# A nanobody against the helical face of a LysR-type domain

A tyrosine lies on one of this target's helices, beside a strip of leucine and isoleucine side chains bordered by acids and lysines. The target is an HTH lysR-type domain-containing protein from Clostridia, possibly one domain of it, and the binder is a nanobody (VHH). Every structure here was computed, and every reported effect came from a model's assessment of the interface, not from measurement.

Target sequence: MQIKFKLWIENDDGELIIGEGLLKLLLAIKETGSISKASKKLDMSYRTAWGKLKKVEDRLDCNLIEKKSGGESGGGTTLTHNGEKLLENYINLYDKTDNFVQKQFLDLLETTDLCE

Starting nanobody: EVQLVESGGGLVQPGGSLRLSCAASGFTIIFYTMAWFRQAPGKEREFVAESDPFGDIKYGASVVGRFTMSRDDSKNTVYLQMNSLRAEDTAVYYCAAGLSGGSEENFKYWGQGTLVTVSS

Co-folded model of the target and the binder:
């Protein structure tokens, strides 16, 4: 038996800043250098991917992506410094949370006679 | 503390097979590009295979068709199945993890390596 969880961050108004979905989109953009290619990897439309990014940039009042000049396709996309930081900080927080949750769940199993 | 621990190396005859494992601890591999590299004595480190978090796998030209990489996110482990081994496959094999692939400098975490020797 394994425990699973979801981790997301909201602003003070309860609006989504980052969860697993945006994290995967940022990772795919970092890997492919293209919102179009990233959206295909995630099985979503370009319009949906772009919309998600712009909503979060507006909520944070900073850019997470920027145009990469001189790319092979003549117009790529890369993460900004802020985008890289958000990505790294979310993953670090996720890893620490996962370690804690797994430890607490194992302790629960040792004290619980669920279904024998 | 972050660790990558490779296992499964050893001595094998040409044409034989080995399966390498790399167990990760201190982080979860679900968001990472995981990779295998190898280094033969006196040579530069060579890319072998990588698996991104989206299910895409890439192989080095010298191993394509013979090696198969896989990942088991539930066990936090990646594998390298090596078939039809040749003398030139003799090397120390390293497991690596990074948030992007494509080049060696993108990999933040590295294992200690496991030795594979292919000799008659």
């Amino acid at each position: 038996m394994q425990i699973k969880f979801k981790l997301w961050i909201e602003n003070d108004d309860g609006e989504l800043i980052i969860g697993e979905g945006l994290l995967k989109l940022l990772l795919a953009i970092k890997e492919t250098g293209s919102i179009s290619k990233a959206s295909k990897k995630l099985d979503m439309s370009y319009r949906t991917a772009w919309g998600k990014l712009k909503k979060v940039e507006d909520r944070l009042d900073c850019n997470l992506i920027e145009k990469k000049s001189g790319g092979e396709s003549g117009g790529g996309t890369t993460l900004t410094h802020n985008g890289e930081k958000l990505l790294e900080n979310y993953i670090n927080l996720y890893d620490k949370t996962d370690n804690f949750v797994q430890k607490q769940f194992l302790d629960l199993l040792e004290t619980t006679d669920l279904c024998e | 503390e972050v660790q990558l621990v490779e296992s499964g190396g050893g001595l094998v005859q040409p044409g034989g097979s080995l399966r390498l494992s790399c167990a990760a601890s201190g982080f979860t591999i679900i968001f990472y590009t995981m990779a295998w590299f190898r280094q033969a004595p006196g040579k530069e480190r060579e890319f072998v295979a990588e698996s991104d978090p989206f299910g895409d796998i890439k192989y080095g030209a010298s191993v394509v068709g013979r090696f198969t990489m896989s990942r088991d996110d539930s066990k936090n482990t990646v594998y390298l199945q090596m078939n039809s081994l040749r003398a030139e496959d003799t090397a120390v094999y390293y497991c690596a993890a990074g948030l992007s692939g494509g080049s060696e400098e993108n990999f933040k975490y590295w294992g200690q390596g496991t030795l594979v020797t292919v000799s008659s």

Numbering runs sequentially along each chain, without an antibody scheme. All substitutions were in the binder, and each design was built on and compared with the best so far, called the template.

## Hydrophobic contacts across the three loops

The first design combined Tyr32 to Glu, Phe54 to Val and Leu99 to Ala. In CDR1, Tyr32 had touched target Ile91; in CDR3, Leu99 had touched target Leu27 and Ile91. Phe54, in CDR2, had nestled among target Lys24, Leu27, Ala28, Lys41 and Leu42. Predicted affinity decreased sharply, and no reliable binding arrangement emerged. Shrinking three side chains probably removed too much nonpolar surface, though their separate effects were unknown.

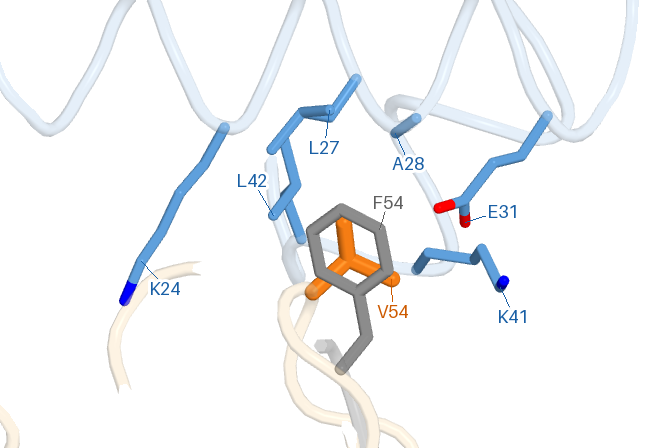
Phe54 to Val near target Lys24, Leu27, Lys41 and Leu42, with the old side chain gray, the new one orange and target residues blue. Only one of the repeated predictions is pictured each time, with dashes for its possible hydrogen bonds; the text goes by what most predictions agree on, which may be fewer bonds.

Leu99 to Val shortened the side chain lying against target Leu27 and Ile91. Predicted affinity held about level, and the template stayed. Valine kept only Ile91, but binder Phe27 gained target Asp95, and binder Phe31 gained target Glu20 and Tyr90, perhaps in compensation.

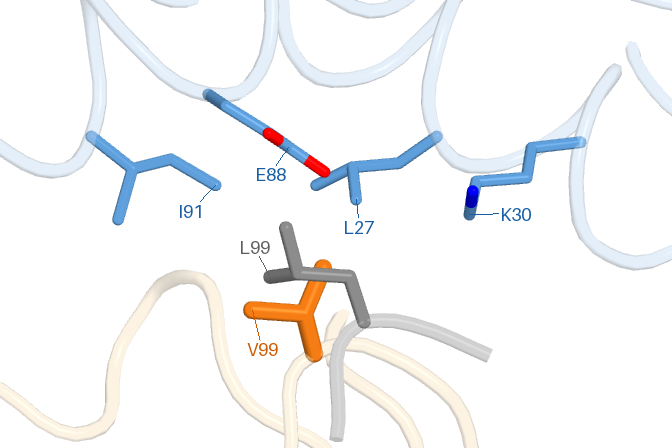
Leu99 to Val beside target Leu27 and Ile91.

Phe31 to Tyr added a hydroxyl to the CDR1 ring resting on target Leu23, Leu27, Ile91 and Tyr94. It was computed to be favorable and became the template. Tyrosine touched the same residues, so the contacts did not explain the gain.

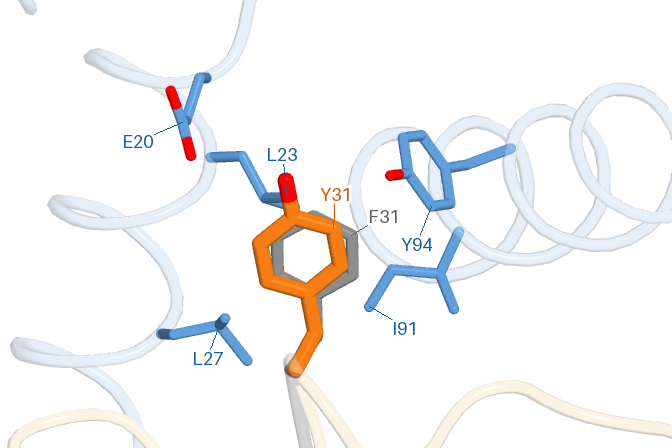
Phe31 to Tyr among target Glu20, Leu23, Leu27, Ile91 and Tyr94.

Phe54 to Asn put a small amide in place of the ring held between target Leu27, Leu42 and their neighbors. This was expected to hurt badly, and the complex could not be modelled with confidence. A polar group presumably suited this pocket of leucines and lysine stems poorly.

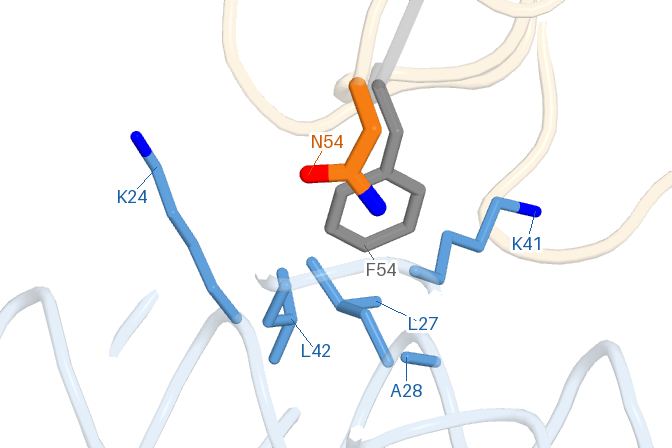
Phe54 to Asn near target Lys24, Leu27, Ala28, Lys41 and Leu42.

Tyr31 to Trp, Phe54 to Pro and Ser100 to Ile came together. They replaced the ring on target Leu23 and Tyr94, the ring in the Leu42 pocket, and a CDR3 contact with target Lys30. The combination was computed to be highly unfavorable, with no dependable placement of the nanobody. Losing Phe54 might have sufficed, so the other two substitutions could not be judged.

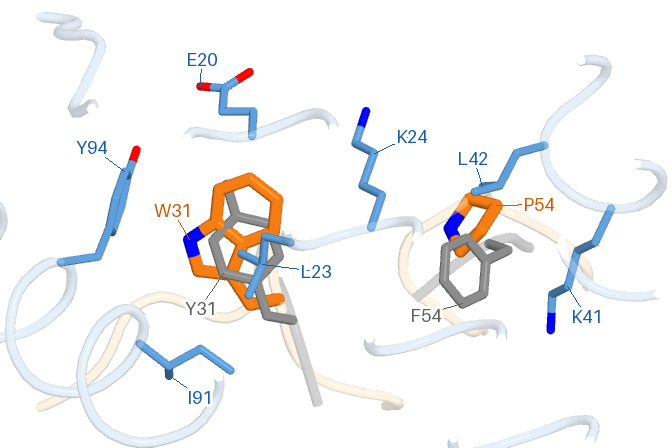
Tyr31 to Trp and Phe54 to Pro, with target Leu23, Lys24, Leu42 and Tyr94.

## Small residues in CDR3 and CDR1

Ser100 to Pro altered only the residue touching target Lys30. Predicted affinity decreased. Proline met target Leu27 and Glu31 instead, and its rigid backbone may have bent the loop out of position.

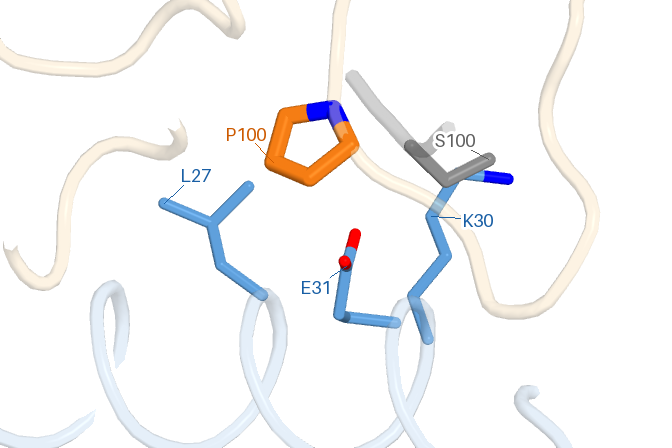
Ser100 to Pro beside target Leu27, Lys30 and Glu31.

Ser100 to Ala removed the hydroxyl at that same Lys30 contact. The substitution was computed to be neutral and was not carried forward. Alanine still touched the lysine, suggesting that a small side chain was enough.

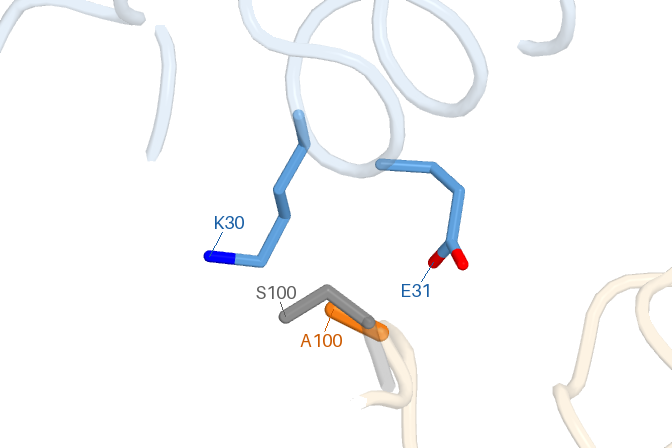
Ser100 to Ala beside target Lys30 and Glu31.

Thr28 to Ala trimmed a CDR1 residue that hydrogen-bonded to target Asp98 and, through its backbone, to Asp95. It was expected neither to help nor to hurt, so threonine remained. Alanine lost the Asp98 bond but kept the backbone one and touched target Tyr94; the hydroxyl appeared dispensable.

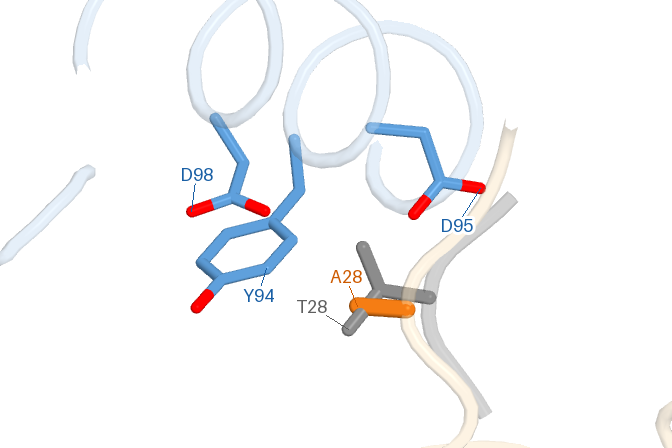
Thr28 to Ala near target Tyr94, Asp95 and Asp98.

## The aromatic side chains of CDR1 and CDR2

Another design joined Tyr31 to Ile, Tyr32 to His and Phe54 to Met. The tyrosines had shared target Ile91, with Tyr31 also covering Leu23, Leu27 and Tyr94, while Phe54 had filled its pocket. Predicted affinity decreased steeply, and the binding geometry became uncertain. Aliphatic chains may have been poor substitutes for flat rings, but no single substitution could be blamed.

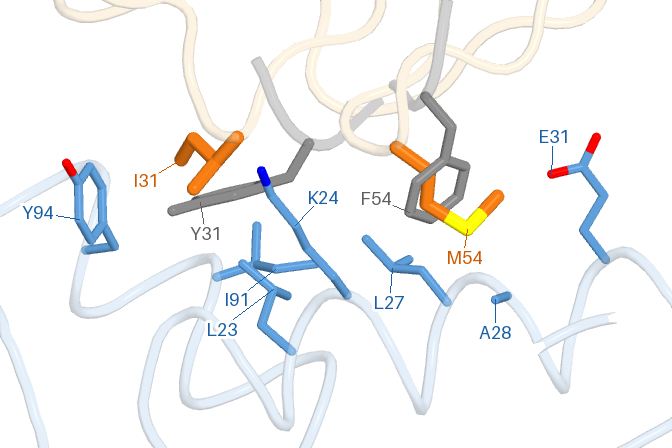
Phe54 to Met and Tyr31 to Ile, with target Leu23, Lys24, Leu27 and Tyr94.

Tyr31 to Arg brought a charge to the position covering target Leu23, Leu27, Ile91 and Tyr94. It was computed to be unfavorable. Arginine formed a salt bridge with target Glu20 and kept Leu23 and Tyr94, but gave up Leu27 and Ile91, while binder Ile30 lost Tyr94. The bridge apparently did not repay the lost packing.

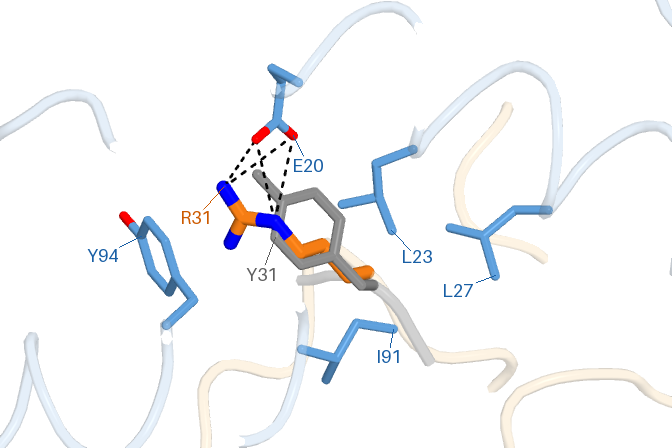
Tyr31 to Arg among target Glu20, Leu23, Leu27, Ile91 and Tyr94.

Phe54 to Tyr added just a hydroxyl to the ring enclosed by target Lys24, Leu27, Ala28, Lys41 and Leu42. A large decrease in predicted affinity followed, and no trustworthy complex was found. The pocket may have had neither room nor a partner for the hydroxyl. Together with the asparagine result, this suggested a snug, nonpolar site.

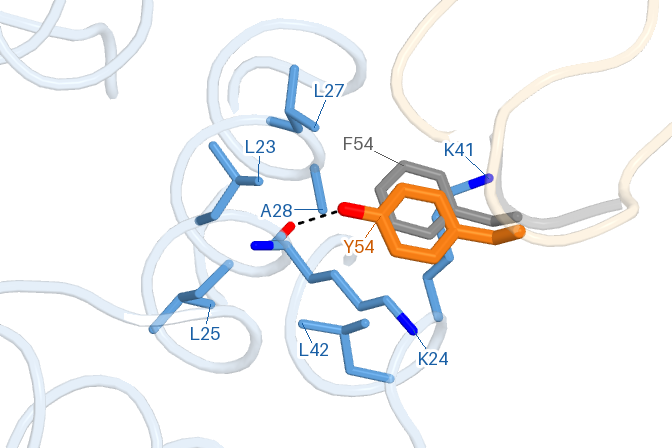
Phe54 to Tyr near target Lys24, Leu27, Ala28, Lys41 and Leu42.

Tyr32 to Arg exchanged a ring whose only partner was target Ile91. This was expected to help, and the design became the template. Arginine left Ile91 and formed a salt bridge with target Asp95. Unlike position 31, this one probably had little packing to sacrifice for an ion pair.

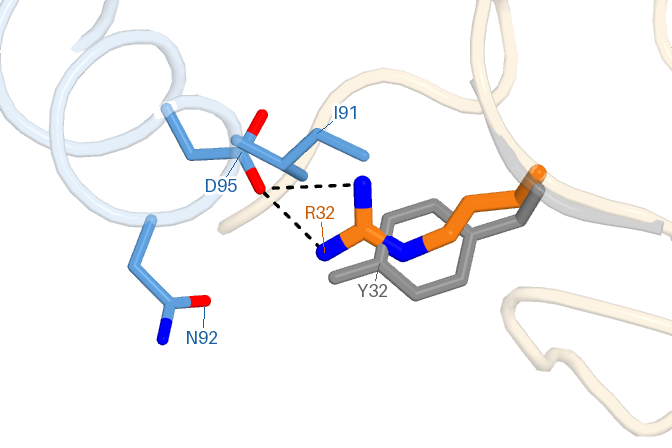
Tyr32 to Arg near target Ile91, Asn92 and Asp95.

## The rim around target Asp95 and Glu31

Phe27 to Tyr modified a CDR1 ring that only grazed target Asp95. Predicted affinity decreased. Tyrosine's contact was just as faint, leaving the loss unexplained.

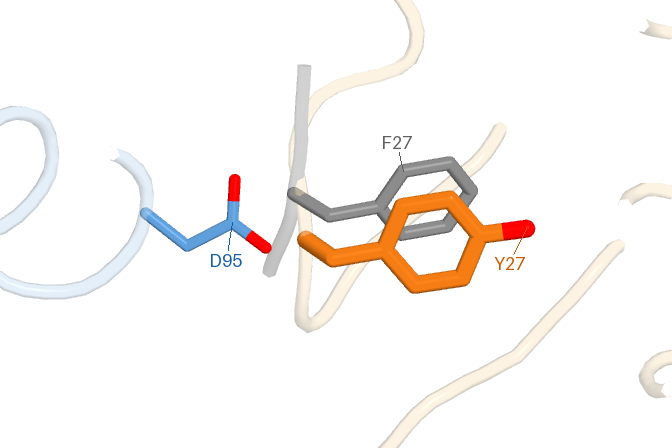
Phe27 to Tyr near target Asp95.

Asn106 to Ser changed a CDR3 residue with no consistent target partner. Its computed effect was negligible, and it was not kept. Serine made no lasting contact either.

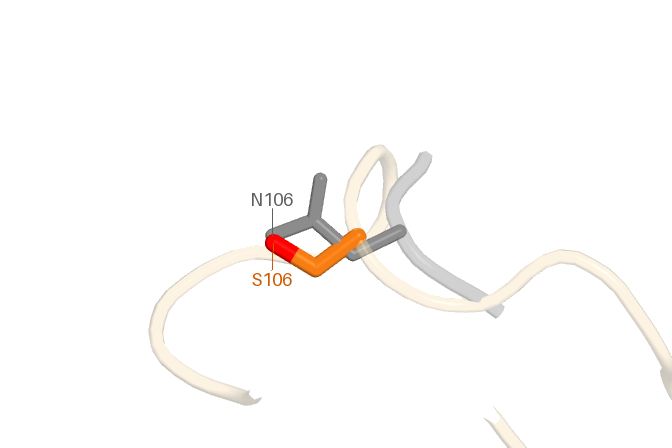
Asn106 to Ser, with no target residue close enough to draw.

Thr33 to Phe enlarged a CDR1 residue that brushed target Glu31. Predicted affinity was essentially unchanged, and the template stood. The ring rested on Glu31, and binder Asp52 no longer sat close to that like charge, yet neither change brought a clear benefit.

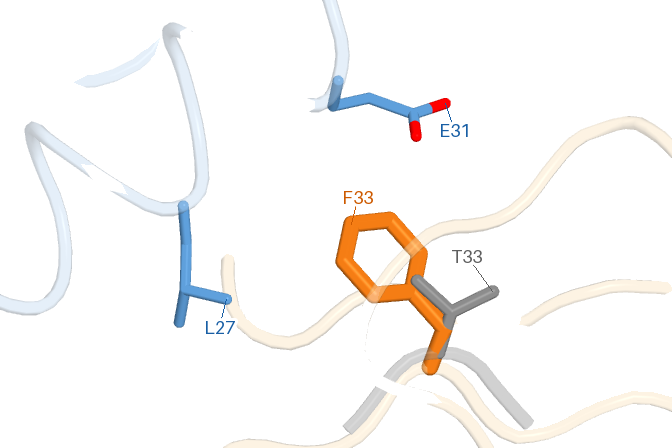
Thr33 to Phe near target Leu27 and Glu31.

Phe27 to His, Thr33 to Lys and Gly101 to Tyr were combined. Phe27 and Thr33 had lightly touched target Asp95 and Glu31, respectively, and the backbone of Gly101 in CDR3 had hydrogen-bonded to Glu31. The set was expected to hurt greatly. Histidine hydrogen-bonded to Asp95 and lysine formed a salt bridge with Glu31, but tyrosine hardly reached Glu31 and the backbone bond disappeared. The loop may have needed glycine's flexibility, though that substitution was never isolated.

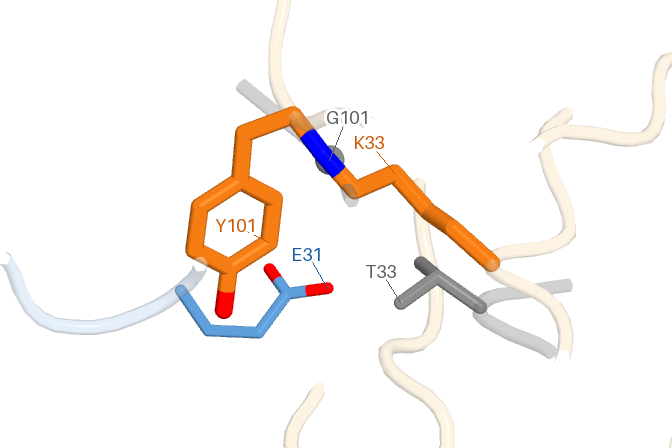
Gly101 to Tyr and Thr33 to Lys around target Glu31.

Phe27 to Ile, Thr28 to Val and Ile30 to Lys reworked the start of CDR1. Phe27 had skimmed target Asp95, Thr28 had hydrogen-bonded to Asp95 and touched Asp98, and Ile30 had no steady partner in this template. Predicted affinity increased, and all three were carried forward. Ile27 settled against Asp95, Val28 met target Tyr94 and Asp98 while keeping the backbone bond to Asp95, and Lys30 formed a salt bridge with target Glu20. Closer packing and the added ion pair were both plausible contributors.

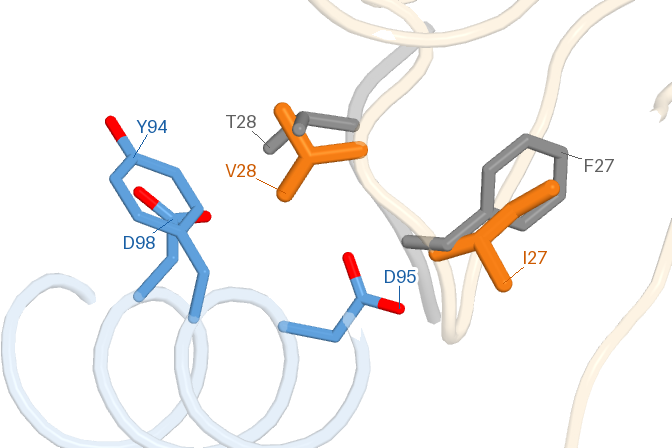
Thr28 to Val and Phe27 to Ile near target Tyr94, Asp95 and Asp98.

## CDR2 near target Lys41

Asp56 to Asn neutralized a residue that formed a salt bridge with target Lys41. It was computed to be unfavorable. The similarly sized asparagine made only glancing contact with the lysine, suggesting that the charge mattered.

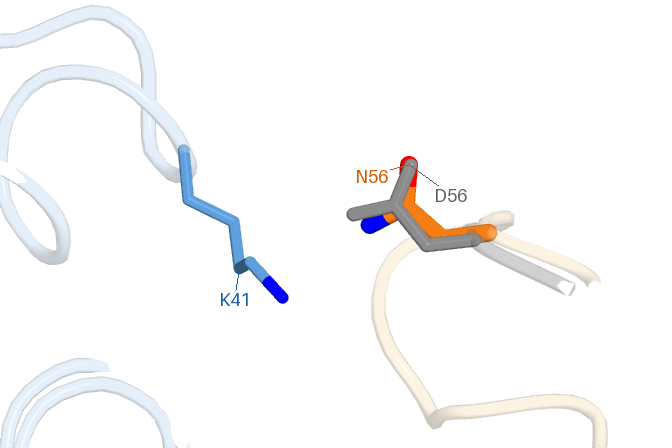
Asp56 to Asn beside target Lys41.

Ile57 to Thr changed the next residue, which had no stable contact with the target. No appreciable effect was predicted, and isoleucine stayed. Threonine likewise remained outside the interface.

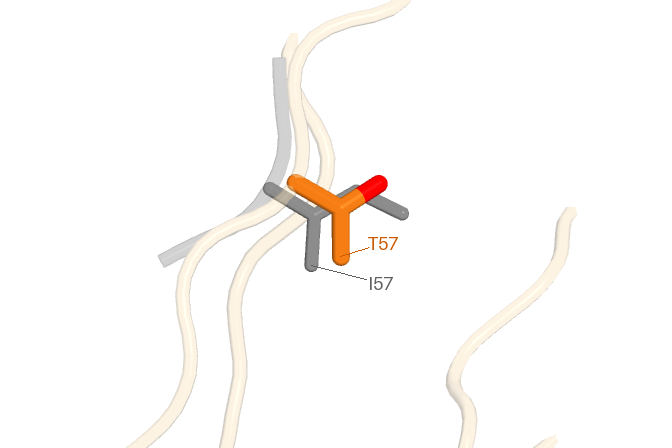
Ile57 to Thr, with no target residue near enough to show.

## What the predictions favored

The best design carried Phe27 to Ile, Thr28 to Val, Ile30 to Lys, Phe31 to Tyr and Tyr32 to Arg, all in CDR1. Its predicted affinity was far above that of the start, and its interface was modelled confidently.

Best design: EVQLVESGGGLVQPGGSLRLSCAASGIVIKYRTMAWFRQAPGKEREFVAESDPFGDIKYGASVVGRFTMSRDDSKNTVYLQMNSLRAEDTAVYYCAAGLSGGSEENFKYWGQGTLVTVSS

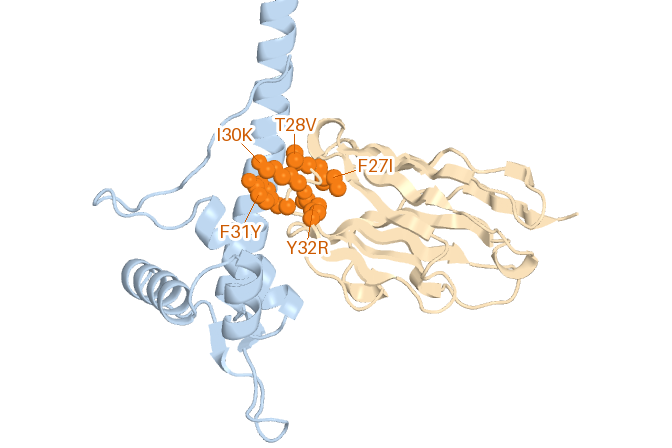
The whole complex, with the target pale blue, the binder pale orange and side chains that differ from the start as orange spheres.

The predictions favored two aromatic anchors on the binder. Phe54 filled the pocket of target Lys24, Leu27, Ala28, Lys41 and Leu42. Tyr31 lay on target Leu23 and Tyr94 and, in the best design, hydrogen-bonded to Glu20. Binder position 99 accepted leucine or valine against target Ile91, and position 100 accepted serine or alanine against target Lys30.

Around these, the predictions favored complementary charges: binder Arg32 for target Asp95, Asp56 alongside Asp52 for target Lys41, and, as part of a combined change, Lys30 for target Glu20. That combination also placed branched nonpolar residues at 27 and 28. Backbone hydrogen bonds from binder Val28 to target Asp95 and from binder Gly101 to target Glu31 also held the best design in place.

The substitutions to avoid were any replacement of Phe54, even by tyrosine, along with arginine at 31, tyrosine at 27, proline at 100 and loss of the charge at 56. New salt bridges looked most promising where they displaced little hydrophobic packing and left the backbone bonds intact.